Side-chain swaps in a nanobody against Cmr5

The target is the bacterial CRISPR type III-B/RAMP module-associated protein Cmr5.

Target sequence: MEFSKAELEKAISLLSSTIINCEKMQLKFSEGTSQHSLLRNRIKALYISKSLLSWDKTTNYTRKDLREALPPIVSIINKTKKAQSKYEKGSSQFNRFQHIIQAMLISKTFIESQINIDSEL

Starting nanobody, numbered sequentially along the chain: QVQLVESGGALVQPGGSLRLSCAASGFLPGILGDRWYRQAPGKEREWVATIAKDSIVKAYEDSVKGRFTISRDDARNTVYLQMNSLKPEDTAVYYCAKVFKVPSTGRLGESWGQGTQVTVSS

Structure prediction before any mutation:
């Protein structure tokens, strides 16, 4: 898998906007509820993804954190594909969802690569 | 302690090709991947390419993507940068680095080579 700086920067931007949307939605639920916890896990997975794509020196994560990040990322992919299916191929809405899906697929690839690397340590 | 030695830098005409090598010796735990950087006279050092330790993920600066290829030969403990379609703006000292995770802090560190000069001129 080979990426340009521009592709990674676009993915990072989409991860950032997705985090913002998840944080806004989380405000609608009380701490301790299952909905709040699900959003917390999703937000954490998105931050881990952003850190990996940028090779952020300040972020600390464990192998457990990486494994737990995969299901939220896969969930976003599946939900976004479902939403995308309601739009005509080539429309602006379809293309917007496709960019989000691509950002999440890049994230999944980086998480899986990092899990493999950490297993060798 | 790891030591990195770059080689293969040369004077080449525009449109030419070079392959840079980065030979590693010694020990460094926690390696996450390898990078190439370059620094032109009077400019800041810039990132050129990255290869993850598993060689699955590769990334390139926009101006070199499609022209440069990063690769690694684990048996020789050597990282390469194949540089095709060279342009005068590619003139720089090229550095390799190993990126590693510092166990005590979880932060990333880099270990650097000394550099090899690439000059693209007619």
């Amino acid at each position: 898998m080979e990426f340009s700086k521009a592709e990674l920067e676009k993915a990072i931007s989409l991860l950032s906007s997705t985090i913002i949307n998840c944080e806004k939605m989380q405000l609608k639920f009380s701490e301790g509820t299952s909905q709040h916890s699900l959003l917390r896990n999703r937000i954490k997975a998105l931050y881990i993804s952003k850190s990996l794509l940028s090779w952020d020196k300040t972020t600390n994560y464990t192998r457990k954190d990486l494994r737990e990040a995969l299901p939220p990322i896969v969930s976003i992919i599946n939900k976004t594909k479902k939403a995308q299916s309601k739009y005509e191929k080539g429309s602006s809405q379809f293309n917007r969802f496709q960019h989000i899906i691509q950002a999440m697929l890049i994230s999944k690839t980086f998480i899986e690569s990092q899990i493999n690397i950490d297993s060798e340590l | 302690q790891v030591q990195l030695v770059e080689s293969g830098g040369a004077l080449v005409q525009p449109g030419g090709s070079l392959r840079l090598s980065c030979a590693a010796s010694g020990f460094l735990p926690g390696i996450l991947g390898d990078r190439w950087y370059r620094q032109a006279p009077g400019k800041e050092r810039e990132w050129v390419a990255t290869i993850a330790k598993d060689s699955i993920v590769k990334a390139y600066e926009d101006s070199v993507k499609g022209r440069f290829t990063i690769s690694r030969d684990d048996a020789r403990n050597t990282v390469y940068l194949q540089m095709n379609s060279l342009k005068p703006e590619d003139t720089a000292v090229y550095y390799c680095a190993k990126v590693f995770k510092v166990p005590s802090t979880g932060r990333l560190g880099e270990s650097w080579g000394q550099g090899t000069q690439v000059t693209v001129s007619s």

Every structure here is predicted, and every binding outcome is inferred from those structures without any measurement.

The first candidate is I56L, in CDR2, where the binder's I56 makes a backbone-to-backbone hydrogen bond with the target's M1. Introduced into this binder, I56L is predicted to be a neutral change for binding. Leucine makes the same bond, and since that bond uses only main-chain atoms, trading one aliphatic side chain for its isomer probably matters little. The starting design remains the parent sequence, meaning the best design so far and the one on which the next swap is made.

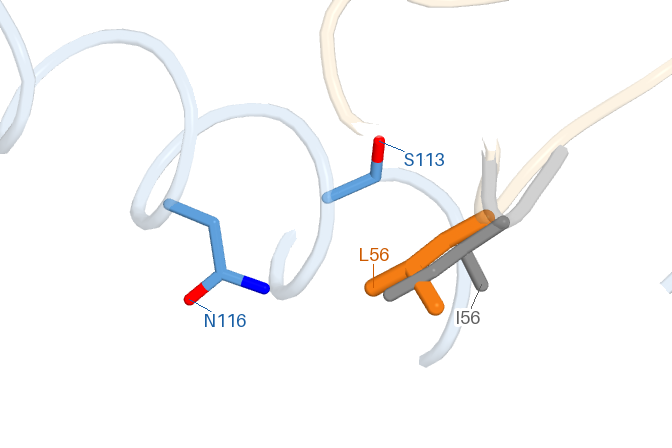
I56L is shown with the old side chain in gray, the new one in orange, and target residues S113 and N116 in blue. Each close-up shows one of several predicted models, with close polar atoms joined by dashes; the discussion ignores those that don't recur across predictions.

Next is K53R, also in CDR2, where the lysine rests against the target's I117. In the K53R variant, the binder's modelled hold on the target is about the same. Arginine lies against I117 too. Both residues have a long aliphatic stem below a charged tip, and either stem can presumably cover this hydrophobic spot on the target helix. The parent sequence keeps K53.

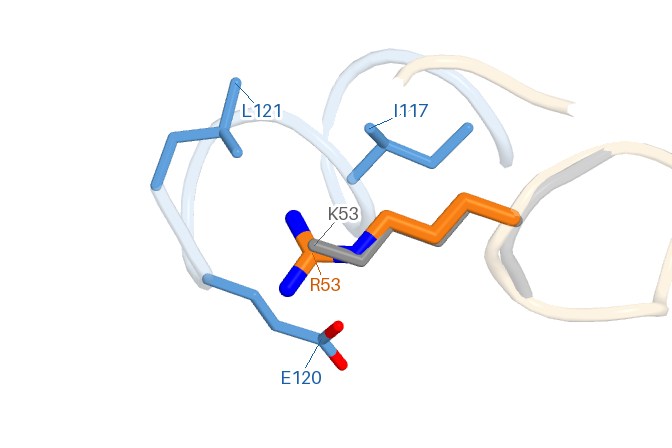
K53R is shown with target residues I117, E120 and L121.

L32I changes a CDR1 leucine that only grazes the target's W55, Q114, I117 and D118. There is reason to expect that L32I makes binding to the target stronger. The isoleucine packs against both W55 and I117. It branches one carbon closer to the backbone than leucine does, which likely puts the same hydrophobic bulk where the tryptophan ring and the helix can meet it. L32I is carried forward into the parent sequence.

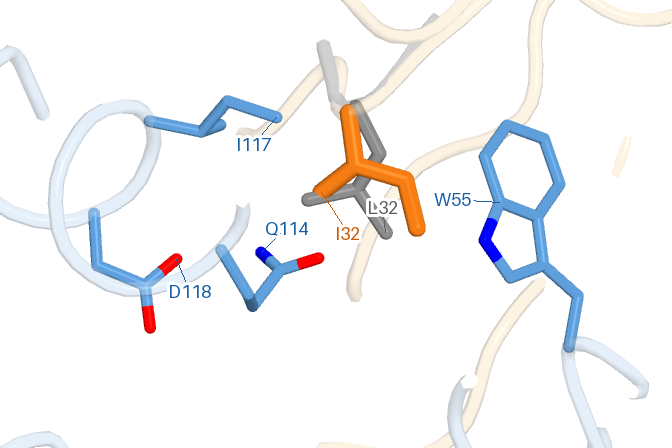
L32I is shown with target residues W55, Q114, I117 and D118.

K58F goes back to CDR2. The binder's K58 pairs its backbone with those of M1 and F3 in the target's N-terminal strand, and lies against the target's E2. Carrying K58F, the nanobody is predicted to be a far weaker binder than the parent sequence. It can no longer be placed on the target with confidence, so there are no new contacts to explain the result. One possibility is that a broad, rigid ring fits poorly beside the acidic E2, where a flexible, positive lysine sits easily. The swap is dropped.

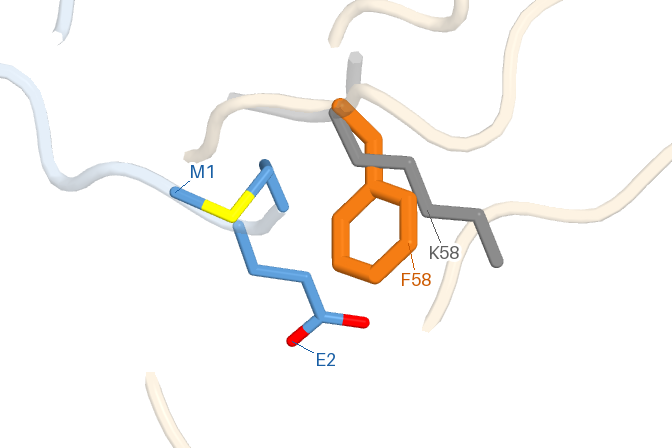
K58F is laid onto the parent sequence's pose, with target residues M1 and E2.

K58P+K101N replaces the same strand-pairing lysine along with K101 in CDR3, which forms a salt bridge with the target's D118 in the parent sequence. The K58P+K101N variant loses a great deal of predicted affinity. Again no reliable binding arrangement emerges. Proline lacks the amide hydrogen that a strand donates to its partner, and asparagine has no charge to offer D118. Either could do harm, and this candidate cannot divide the blame. Neither swap is kept.

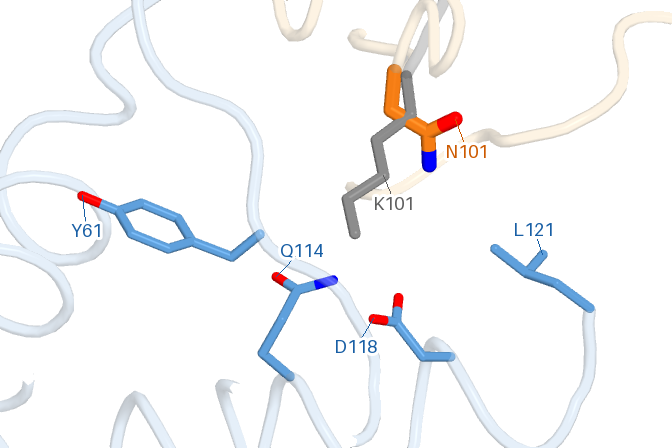
K101N is shown with the variant laid onto the parent sequence's pose, beside target residues Y61, Q114, D118 and L121.

G33I puts a side chain on a CDR1 glycine that has only a glancing contact with the target's W55. Introduced into this binder, G33I is a predicted setback for binding. The isoleucine does pack on W55, and the binder's G106 gains a backbone hydrogen bond to the target's N60, but V99 and L108 in CDR3 both lose their packing on W55. Isoleucine seems too large for this space, reaching the tryptophan at the expense of residues that already hold it. The parent sequence is unchanged.

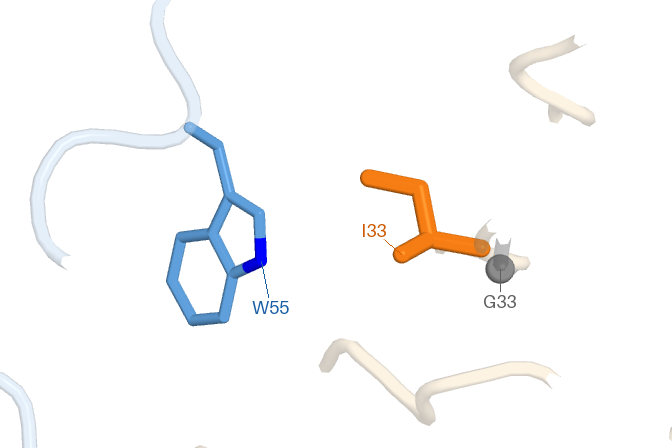
G33I is shown with target residue W55.

G33T+K58G changes both the glycine near the target's W55 and the lysine that runs alongside the target's M1, E2 and F3. In the G33T+K58G variant, the binder's computed hold on the target is much weaker. The modelled complex is too uncertain to read contacts from. Glycine at 58 could loosen the pairing strand and leaves no side chain for E2, while a branched threonine at 33 might crowd W55 as isoleucine appears to. Their effects cannot be separated, and both are discarded.

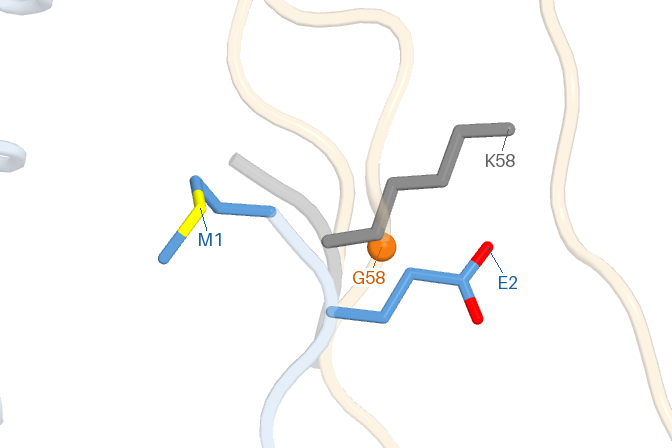
K58G is shown with the variant laid onto the parent sequence's pose, beside target residues M1 and E2.

G106Y is in CDR3, where the glycine just brushes T59 and N60 in a target loop. There is reason to expect that G106Y makes binding neither stronger nor weaker. The tyrosine packs on N60 and forms a main-chain hydrogen bond with T59, so the contacts alone would suggest a gain. Perhaps contacts between two loops repay little more than the cost of holding those loops still. The parent sequence keeps G106.

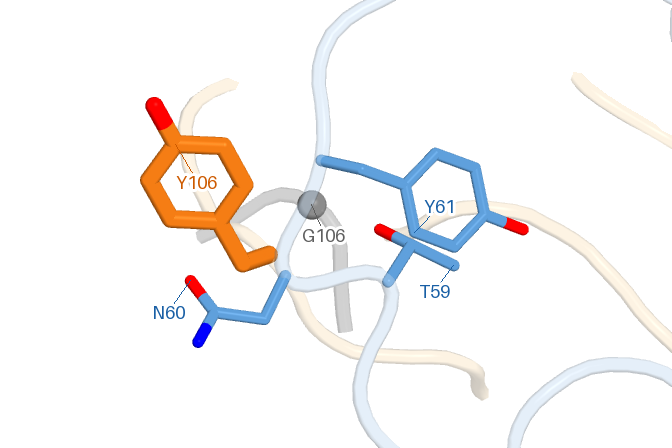
G106Y is shown with target residues T59, N60 and Y61.

V57I+K58I alters neighbors in CDR2. The binder's V57 sits against the target's F3 and F110, while K58 bonds to the backbone of M1 and F3 and touches E2. Carrying V57I+K58I, the nanobody is expected to bind about as well as the parent sequence. I57 keeps both phenylalanines and also reaches the target's T109 and S113, and I58 preserves the strand pairing and the contact with E2. So lysine is not essential at 58, at least beside I57, possibly because isoleucine suits a strand and is smaller than phenylalanine. The swaps could each be neutral or could offset one another. The pair is not carried forward.

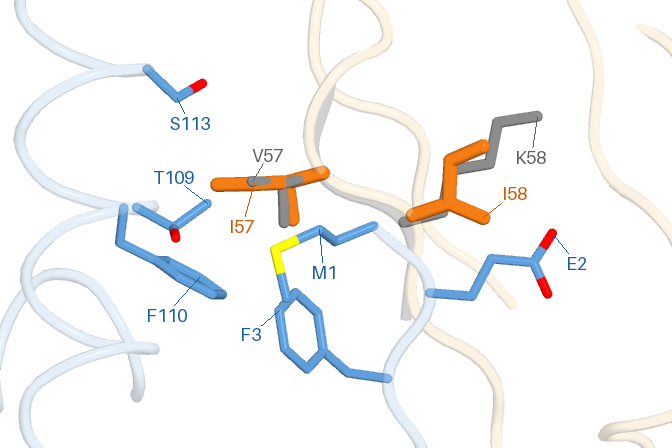
V57I+K58I is shown with target residues M1, E2, F3, T109, F110 and S113.

I31V+R35L lies in CDR1, where I31 skims the target's I117 and L121 and R35 packs against the target's W55. The I31V+R35L variant loses affinity in the prediction. V31 retains only a faint touch on I117, and L35 makes no consistent contact with the target. The binder's L108 also comes off W55, although its A59 picks up the target's F3. Thinner packing around the tryptophan is a plausible cause, since leucine lacks arginine's reach, but a contribution from I31V cannot be excluded. Both swaps are dropped.

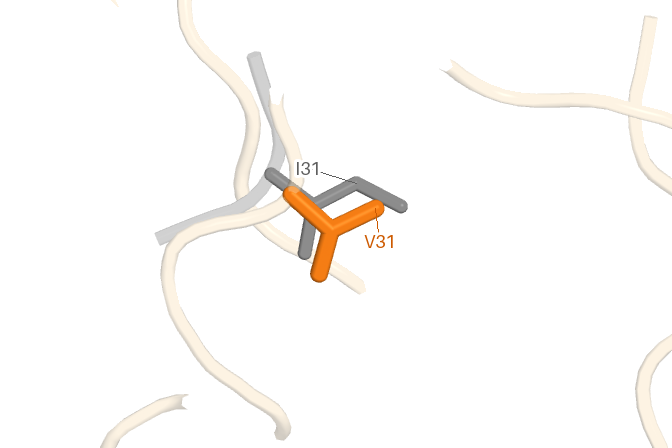
I31V is shown with no target residue close enough to be drawn.

A52T+V57I combines two CDR2 swaps. The binder's A52 is only just in contact with the target's W55, S113 and I117, and V57 rests on the target's F3 and F110. Introduced into this binder, A52T+V57I is a predicted improvement for binding. I57 again extends to T109 and S113, while T52 touches its neighbors as lightly as alanine did, and the binder's D54 stops packing on S113. Slightly larger side chains may fill the space along the target helix more completely. It is tempting to credit threonine, since V57I+K58I is neutral, but K58I could be masking a benefit from V57I there. The credit belongs to the pair, and both join L32I in the parent sequence.

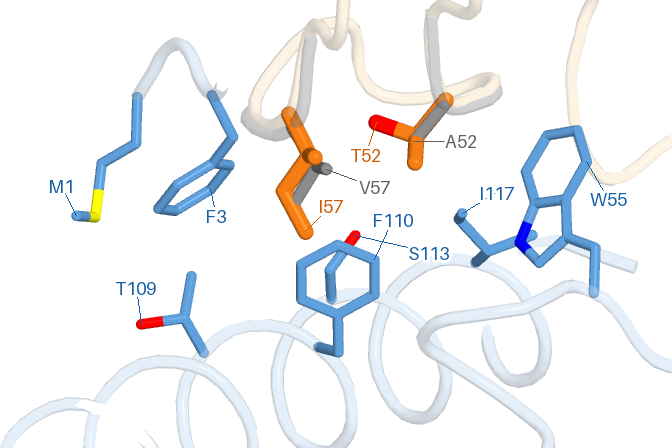
A52T+V57I is shown with target residues M1, F3, W55, T109, F110, S113 and I117.

D34Y+I57L changes a CDR1 aspartate at the margin of the target's W55, together with the isoleucine that now contacts the target's F3, T109, F110 and S113. In the D34Y+I57L variant, the binder's predicted hold on the target is far weaker. Y34 still hardly meets W55, L57 loses S113 while keeping the rest, and the binder's R107 no longer lies against the target's T58. These modest changes do not explain so large a drop. A bulky tyrosine might disturb the binder's own loops, or leucine might suit position 57 less well than a beta-branched residue does. Neither swap is kept.

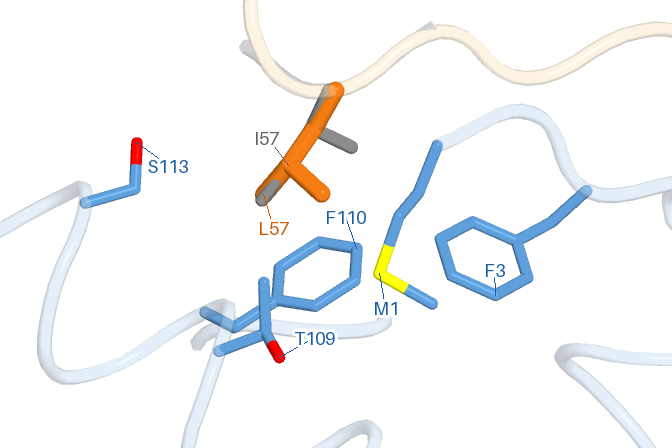
I57L is shown with target residues M1, F3, T109, F110 and S113.

R35K revisits the CDR1 arginine that leans on the target's W55. There is reason to expect that R35K leaves binding about as strong as before. Lysine packs on W55 as well. Since leucine loses this contact in I31V+R35L, the position appears to suit a long, flexible side chain, perhaps helped by a positive charge near the aromatic ring. The parent sequence keeps R35.

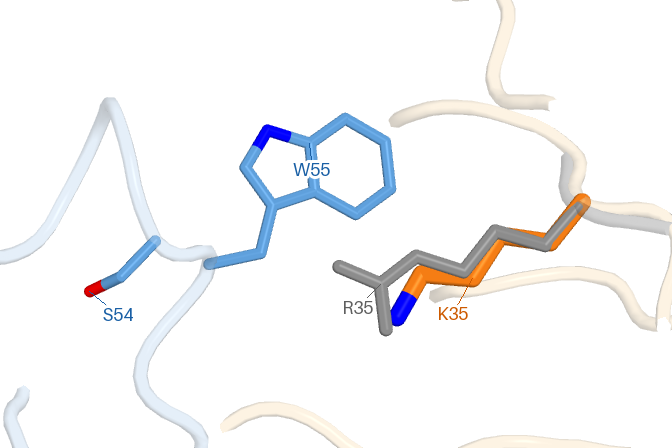
R35K is shown with target residues S54 and W55.

G33A adds a methyl group to the CDR1 glycine that sits at the edge of contact with the target's W55. Carrying G33A, the nanobody is predicted to be a stronger binder than the parent sequence. Alanine packs on W55, the binder's T52 now does too, and V99 and L108 keep their contacts with it. G33I, made on an earlier parent sequence, reaches the same ring but costs those CDR3 contacts. The likely reading is that there is a small gap here, which a methyl fills and an isoleucine overfills. G33A is carried forward.

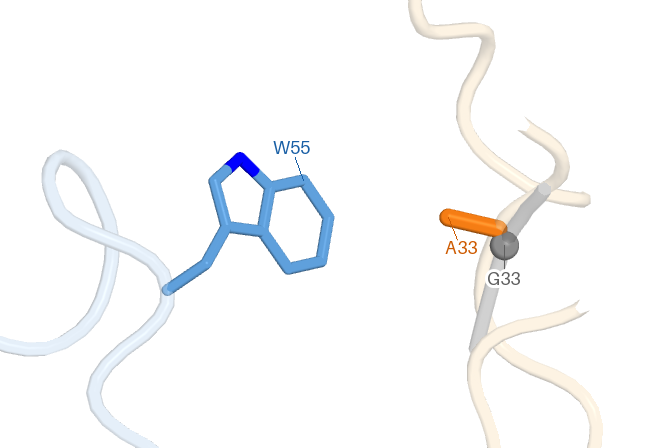
G33A is shown with target residue W55.

G106Y is now made on the updated parent sequence, whose G106 still only brushes the target's T59 and N60. The G106Y variant roughly keeps its predicted affinity. This time the tyrosine lies along the target's N60, Y61, T62 and R63 and hydrogen bonds to the backbone of R63, while the binder's T105 loses its backbone hydrogen bond to N60. That trade may cancel out. With a neutral result on two backgrounds, though, the simpler inference is that tyrosine contacts along this stretch of loop add little. The swap is not kept.

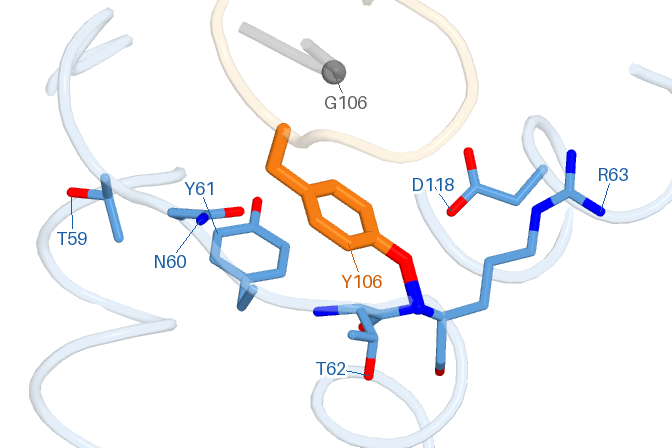
G106Y is shown with target residues T59, N60, Y61, T62, R63 and D118.

The best design overall is L32I+G33A+A52T+V57I. It is predicted to bind far better than the starting nanobody, and its interface is modelled with confidence.

Final sequence: QVQLVESGGALVQPGGSLRLSCAASGFLPGIIADRWYRQAPGKEREWVATITKDSIIKAYEDSVKGRFTISRDDARNTVYLQMNSLKPEDTAVYYCAKVFKVPSTGRLGESWGQGTQVTVSS

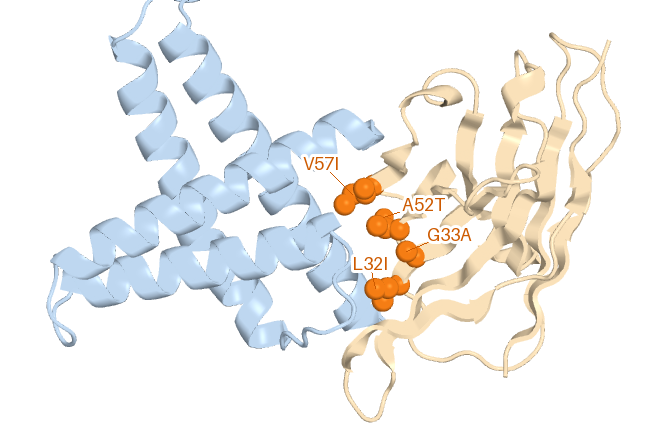
The whole final complex is shown with the target in pale blue, the binder in pale orange, and the side chains that differ from the start as orange spheres.

Against this target, the predictions favor a close, uncrowded fit around W55, supplied by the binder's I32, A33, R35, T50, T52, V99 and L108. Position 32 does better with isoleucine than leucine, bridging the target's W55 and I117. Position 33 does best with a small alanine, and 35 accepts a long arginine or lysine. Swaps that pull the binder's V99 or L108 away from the tryptophan are best avoided, even when they add contacts elsewhere.

The predictions also favor keeping the backbone of binder positions 56, 58 and 60 paired with the target's N-terminal segment. Position 56 takes isoleucine or leucine. Position 58 takes lysine, or isoleucine alongside I57, whereas phenylalanine fares very badly, as do the double swaps containing proline or glycine. Between the target's strand and helix, the favored choice is a beta-branched isoleucine at 57 against F3, T109, F110 and S113, together with threonine at 52. The binder's 53 can be lysine or arginine over the target's I117, and the best design retains polar links from its D54, K101 and E110 to the target's S113, D118 and K57, respectively, though none is tested alone. D34Y+I57L and I31V+R35L are combinations to avoid, and tyrosine at 106 brings no clear benefit. The predicted gains come from moving or adding a few atoms at a time beside the target's W55 and its neighboring helix.